A minibinder for an SDR family oxidoreductase

The starting design is a 74-residue minibinder with three helices and one strand, set against an SDR family NAD(P)-dependent oxidoreductase from Enterobacterales.

Target sequence: MGTHCEHILYWRDLSKPATDGFTRSECCINNLTRSLALSVAPDGILVNAIGVGAVTTDNWAQNMLPNVRNRRPELADKTDKEVMALLGREKTPVGRFGLPEDIAAIAAFLLSDRNQFVTGQTIEASGGADRFM

Starting design: MSNEEKIKKLIKKIKKLGISPGDKKKYKELEKLLKELIKLGNAGYGRFKLVVYKKKNISKESEKLIDEAYKKLE

Computed backbone of the complex, before any changes:
Amino acid sequence: MGTHCEHILYWRDLSKPATDGFTRSECCINNLTRSLALSVAPDGILVNAIGVGAVTTDNWAQNMLPNVRNRRPELADKTDKEVMALLGREKTPVGRFGLPEDIAAIAAFLLSDRNQFVTGQTIEASGGADRFM
Amino acid sequence: MSNEEKIKKLIKKIKKLGISPGDKKKYKELEKLLKELIKLGNAGYGRFKLVVYKKKNISKESEKLIDEAYKKLE
């Protein structure tokens, strides 16, 4: 009969600057995920984390686009959509910003009964934007 | 309603939903709720953790470790 695994999922926004203090914090979260997963696996509990990067929302774009245009005058005449498409191509290897839907898809898999074997992992979901992790 | 209260309500809905590989409707609802939760987090509001498990009688050692991990993630 079907086995029902328990799931713990952590969320971390990788798009925030990993400045001097945050680099150590990211290592601690990855180690915590692995350590907890090993400890609770005998109870049938799977533990994973998602590192989220290069994901945008309408509110984020509206707040950031004026600053981008001030720094890059050649974009002053472009629409918000054109600027976001350009930035997505520049910032992510997959050629676009991620959307909340992209992250929700992997989170739903990790939390569902379809995941019976993946545990202890920090999965980078950034379209390749954070190449150092 | 504050973003913290919205997050708590979304987490409650996700926990009640229950996840089954054979139920496409519930899977789509989970994706919808996770999408909203991610939008709130990506707007600069906090980190969050999501626990979905069925067992009532996990070991006390596991409960302690999970509680300690939650505190470190706050």

The binder's second helix lies along the target helix spanning Pro100 to Leu111. Its strand runs beside target Glu6 to Trp11, and its third helix reaches target Leu32, Val40 and Asp43. Every structure here, and every gain, loss or tie, is computed rather than measured. Each variant is built on the best design so far, called the template, and compared with it.

1. Binder loop residue Asn42 rests against target Val55. Judge the N42P variant: does predicted binding drop? Result: No, it climbs. The binder shifts, with Pro42 meeting target Asp13 and binder Tyr45 reaching target Trp11 and Val52. Binder Arg47 also leaves the like charge of target Arg12. Proline may restrict the loop to a shape that suits this arrangement. N42P is carried forward.

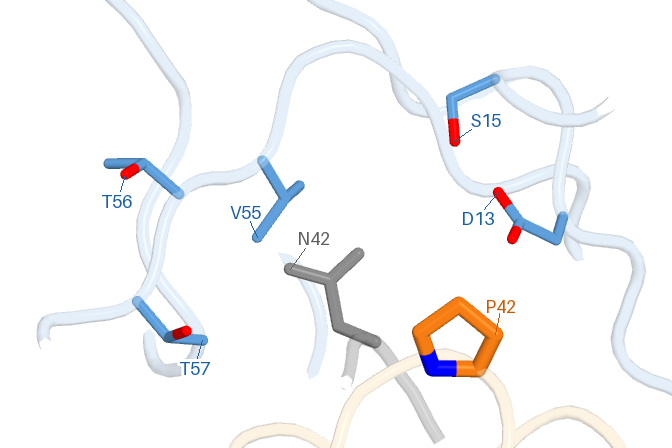
N42P near target Asp13 and Val55, with the old side chain gray, the new one orange and target residues blue. Only one of the repeated predictions is pictured each time, with dashes for its possible hydrogen bonds; a bond that most other predictions lack is treated as absent in the text.

2. Binder loop residues Lys56 and Glu74 have no lasting contact with the target. True or false: K56P with E74D would boost predicted affinity. Result: False; it stays about level. Neither replacement engages the target. Binder Lys35 loses its salt bridge to target Glu101, and binder Phe48 leaves target Trp11, at no evident net cost. The template stays.

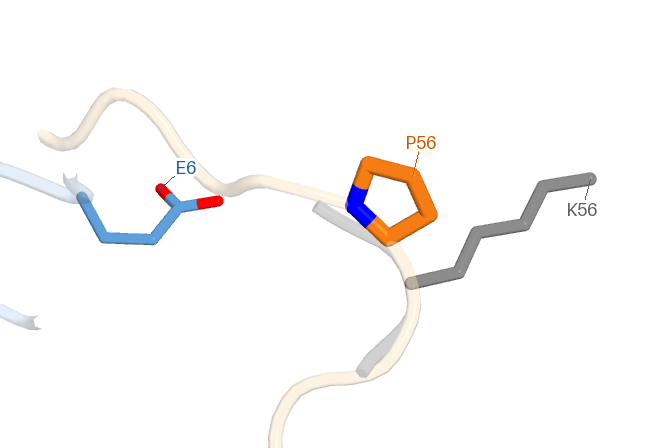
K56P, shown with target Glu6.

3. On the binder's strand, Val52 touches target Ile8 and pairs its backbone with target His7. In the third helix, Ser62 touches target Val40 and hydrogen-bonds to target Asp43. Will the target be bound less tightly after V52I and S62D? Result: Yes, far less tightly, by prediction. The pose moves, Ile52 pairs with target Asn48 instead, and binder Ile38 and Tyr45 lose target Trp11. Asp62 puts a negative charge beside target Asp43. That repulsion is a plausible cause, though the strand's altered pairing may also matter. Neither mutation is kept.

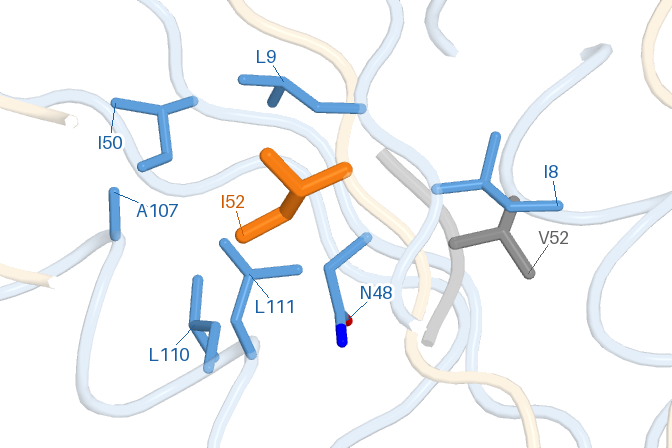
V52I near target Ile8, Asn48 and Leu111, with the old binder laid onto the new pose.

4. Lys35, in the binder's second helix, forms a salt bridge with target Glu101. Strand residue Val51 pairs with target Ile8 and touches target Leu111. Were the binder to carry K35V and V51A, how would it fare? Result: Likely on par with the template, which stays. Val35 lies against target Pro100 and Glu101, while Ala51 only grazes target His7 and Ile8. The salt bridge appears dispensable.

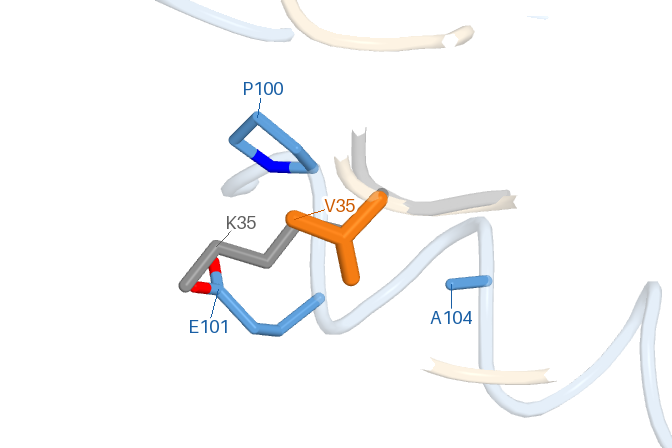
K35V beside target Pro100, Glu101 and Ala104.

5. In the binder's second helix, Tyr27 covers target Ala108 and Ser112 and hydrogen-bonds to the backbone of target Phe109. Binder Lys39 touches target Pro100. Would the Y27I and K39Y variant bind less well than the template? Result: Yes, it is predicted to bind much less well. Ile27 retains only target Ser112, Tyr39 meets target Thr57, and binder Tyr45 loses its packing as the pose moves. Losing tyrosine's reach and hydroxyl at 27 could be responsible, as could the new bulk at 39. Both mutations are dropped.

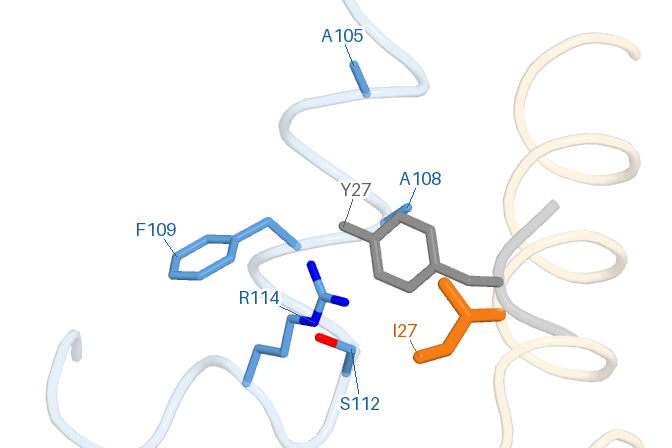
Y27I beside target Ala108, Phe109 and Ser112.

6. Binder loop residue Ile19 touches target Ser112, and strand residue Lys49 skims target Leu9 and Tyr10. Would the I19V and K49I variant be a stronger or a weaker candidate? Result: Stronger, the prediction says. Val19 makes little contact, but Ile49 settles against target Ile29 in a shifted pose. Binder Arg47 gains a salt bridge to target Glu26, and binder Ala43 meets target Trp60. Isoleucine favors strands and suits a nonpolar neighbor, which may explain the gain. Both mutations enter the template.

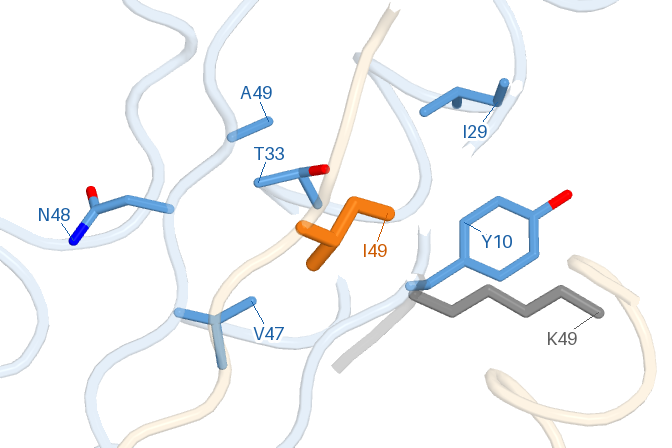
K49I near target Tyr10 and Ile29, with the old binder laid onto the new pose.

7. Binder Val19 sits at the fringe of target Thr3, His7, Ser112 and Asp113. Judge the V19I variant: does predicted binding drop? Result: No, it holds steady. The restored isoleucine touches target His7 without clear benefit, suggesting that K49I drove the previous gain. The template keeps Val19.

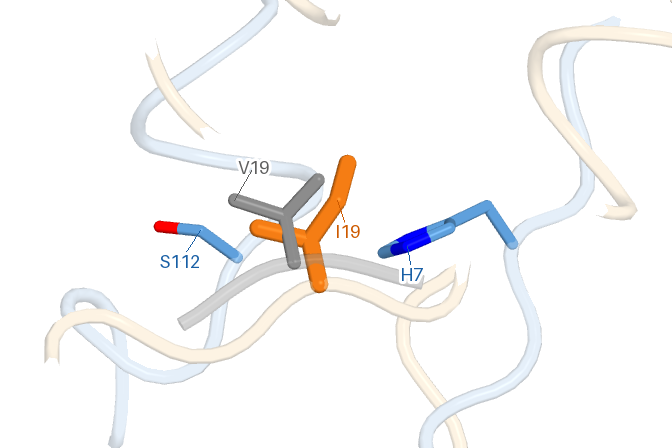
V19I with target His7 and Ser112.

8. Lys15, in the binder's first helix, leans on target His7. True or false: K15M would raise computed affinity. Result: False; it stays about level. Methionine hardly reaches that histidine, so this contact probably contributes little. The template is unchanged.

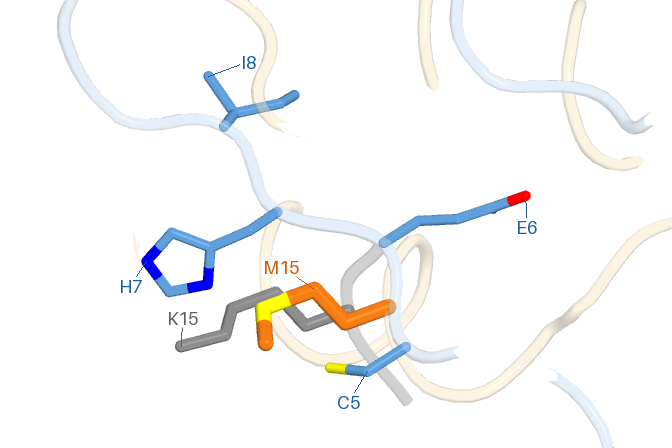
K15M beside target Cys5 through Ile8.

9. Binder Tyr27 now rests on target Ala108. Binder loop residue Lys54 touches target Gly44 and Leu46 and hydrogen-bonds to the backbones of target Ser112 and Asn115. Will the target be bound less tightly after Y27F and K54T? Result: Yes, less tightly in the model. Phe27 still covers target Ala108 and adds Ser112, but Thr54 only brushes target Thr3 and His4. Threonine seems too short to replace lysine's hydrogen bonds, although the missing hydroxyl at 27 may share the blame. Neither is kept.

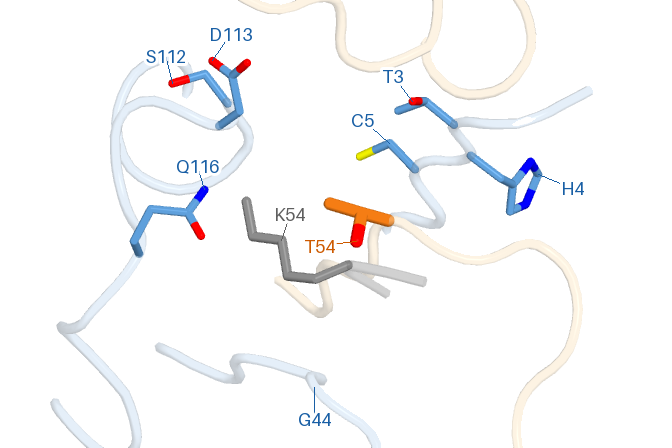
K54T with target Thr3, His4, Gly44 and Ser112.

10. Leu34, in the binder's second helix, nestles among target Ala104, Ala107, Ala108 and Leu111, while binder Ile49 touches target Ile29. With L34I and I49A, how would the binder fare? Result: It is predicted to do worse than the template, which stays. Ile34 trades target Leu111 for Trp11, and Ala49 touches target Tyr10 instead of Ile29. Either change could loosen the nonpolar fit, and this variant cannot separate them.

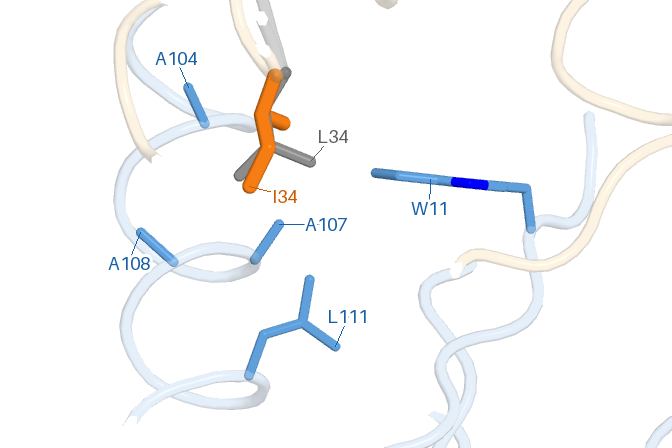
L34I among target Trp11, Ala104, Ala107, Ala108 and Leu111.

11. Binder Lys35 lies against target Pro100 and Glu101, and binder loop residue Lys55 has no regular partner. Would the K35L and K55Y variant bind less well than the template? Result: Yes, it is expected to. Leu35 keeps the same neighbors and Tyr55 reaches target Cys5, while binder Pro21 loses target Arg114. Other contacts also form, so the contacts do not readily explain the decline. Both mutations are discarded.

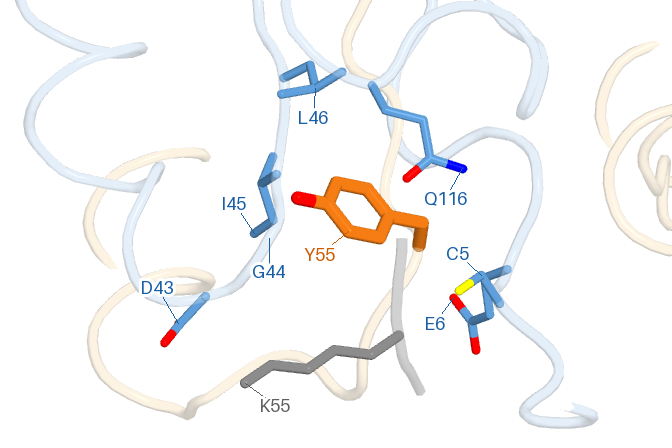
K55Y with target Cys5, Asp43 and Gly44.

12. Leu65, in the binder's third helix, touches target Val40. Would the L65R variant be a stronger or a weaker candidate? Result: Neither; it is modelled as about equivalent. Arg65 lies against target Ser39, and the pose shifts, with gains and losses elsewhere that may cancel. The template keeps Leu65.

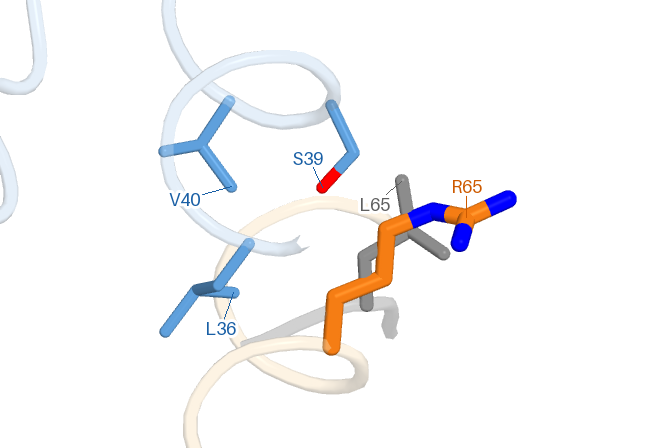
L65R near target Leu36, Ser39 and Val40.

13. Binder Val51 now contacts target Val47, and binder Ser62 still touches target Val40 and hydrogen-bonds to Asp43. Judge the V51A and S62Y variant: does predicted binding drop? Result: Yes, sharply. The binder cannot be placed reliably, so its new contacts are unknown. Both variants that replace Ser62 do very badly, hinting that this spot needs a small hydrogen-bond donor. V51A was tolerated in variant 4, but in an earlier pose, so it may contribute here. The template stays.

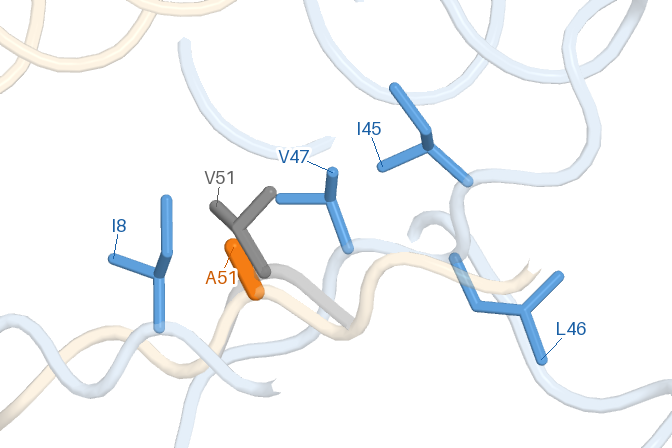
V51A with target Ile8, Ile45, Leu46 and Val47.

14. Binder Pro42 rests on target Trp11 and Asp13, and binder Glu74 grazes target Tyr10 and Arg12. True or false: P42N with E74D would boost predicted affinity. Result: False; it stays about level. Asn42 makes only faint contact, while Asp74 forms a backbone hydrogen bond with target Arg24. Proline's earlier advantage may have depended on the earlier pose, or the new bonding may offset its loss. Neither mutation is adopted.

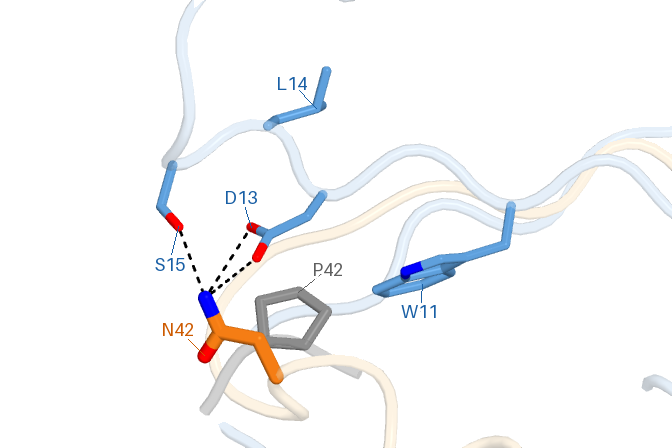
P42N near target Trp11, Asp13 and Ser15.

15. Gly46, on the binder's strand, pairs its backbone with target Val52, and binder Lys56 now touches target His4. Will the target be bound less tightly after G46A and K56Y? Result: Yes, far less tightly, by prediction. No dependable pose emerges. An added methyl at 46 might crowd the backbone pairing, and position 56 accepted proline earlier, but the tyrosine cannot be ruled out. Both are dropped.

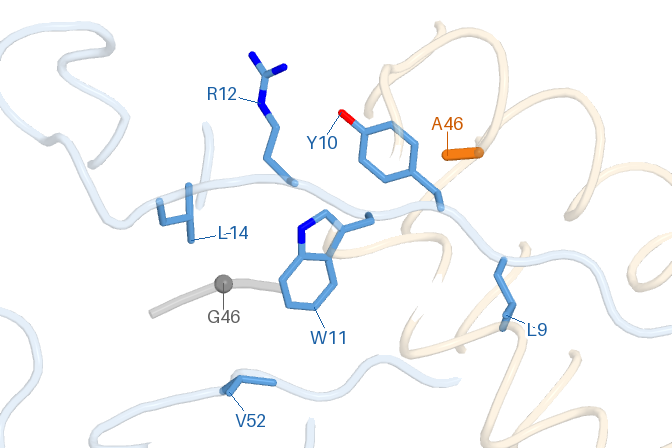
G46A near target Trp11, Arg12 and Val52, with the variant laid onto the earlier design's pose.

16. Glu31, in the binder's second helix, skims target Ala104, Ala105 and Ala108, and binder Ile49 touches target Ile29. Were the binder to carry E31H and I49T, how would it fare? Result: Likely worse than the template, which stays. His31 sits more closely on those alanines. Thr49 makes backbone hydrogen bonds with target Leu9 and Tyr10 but gives up Ile29. As in variant 10, the decline accompanies loss of that nonpolar contact, though neither variant isolates it.

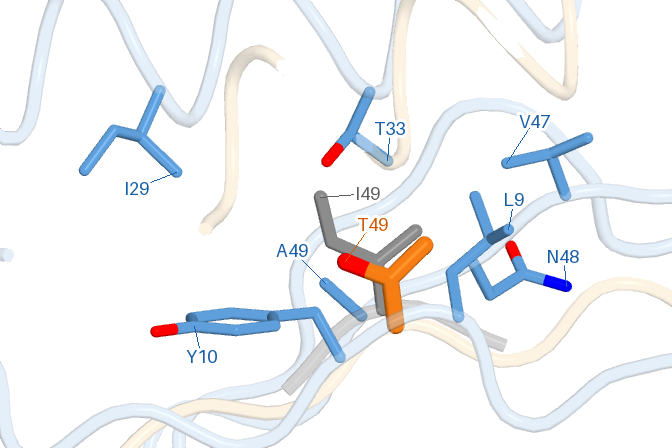
I49T with target Leu9, Tyr10 and Ile29.

17. In the binder's loops, Gly18 lightly contacts target Thr3, Cys5 and His7, and Gly41 just reaches target Trp11. Would the G18K and G41F variant bind less well than the template? Result: No, it is predicted to bind better. Lys18 only grazes target His4. Phe41 lies against target Trp11 and Val52 and makes a backbone hydrogen bond with target Thr57, while binder Tyr45 gains target Ala54. The ring probably fills a nonpolar space that glycine left open, though its effect is not separated from that of G18K. Both mutations are kept.

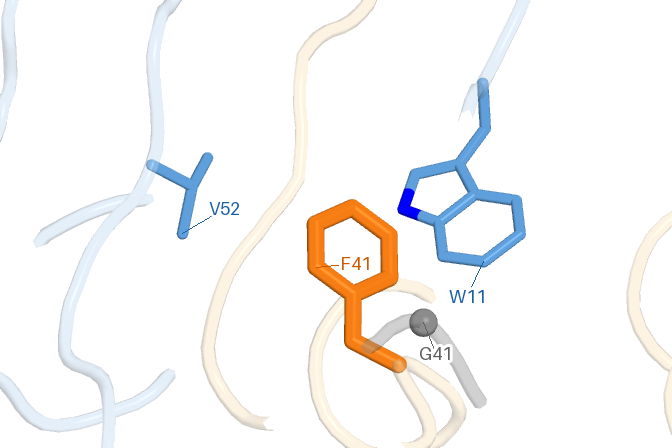
G41F beside target Trp11 and Val52.

The best design overall is variant 17, which carries G18K, I19V, G41F, N42P and K49I. It is predicted to bind far better than the starting design, and its interface is modelled with confidence.

Final design: MSNEEKIKKLIKKIKKLKVSPGDKKKYKELEKLLKELIKLFPAGYGRFILVVYKKKNISKESEKLIDEAYKKLE

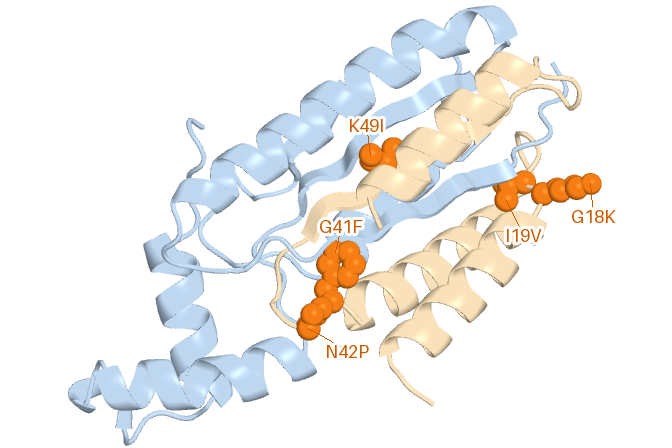
The final complex, with the target pale blue, the binder pale orange and side chains that differ from the start as orange spheres.

The predictions favor a binder whose strand, from Gly46 to Tyr53, pairs its backbone with target strands on both sides. Nonpolar side chains fill in around it: binder Phe48 and Leu50 against target Leu9, Ile50 and Ala107, and isoleucine at 49 against target Ile29. Binder Arg47 adds salt bridges to target Glu26 and Glu124. In the preceding loop, an aromatic ring at 41 appears to suit target Trp11 and Val52, while proline at 42 helps in at least one pose. Binder Tyr27, Leu30, Leu34 and Ile38 cover the target helix that begins at Pro100. The favored polar anchors are a long lysine at 54, reaching the target's backbone, and a small serine at 62, facing target Asp43.

The predictions disfavor variants with acidic or bulky residues at binder position 62, smaller ones at 49 or 54, or replacements for Tyr27 or Gly46, although each of these warnings comes from paired mutations. Binder positions 15, 19 and 65 tolerate the substitutions tried. Added contacts alone do not ensure better predicted binding, so the safer course is to preserve the strand pairing and polar anchors while filling nonpolar space beside them.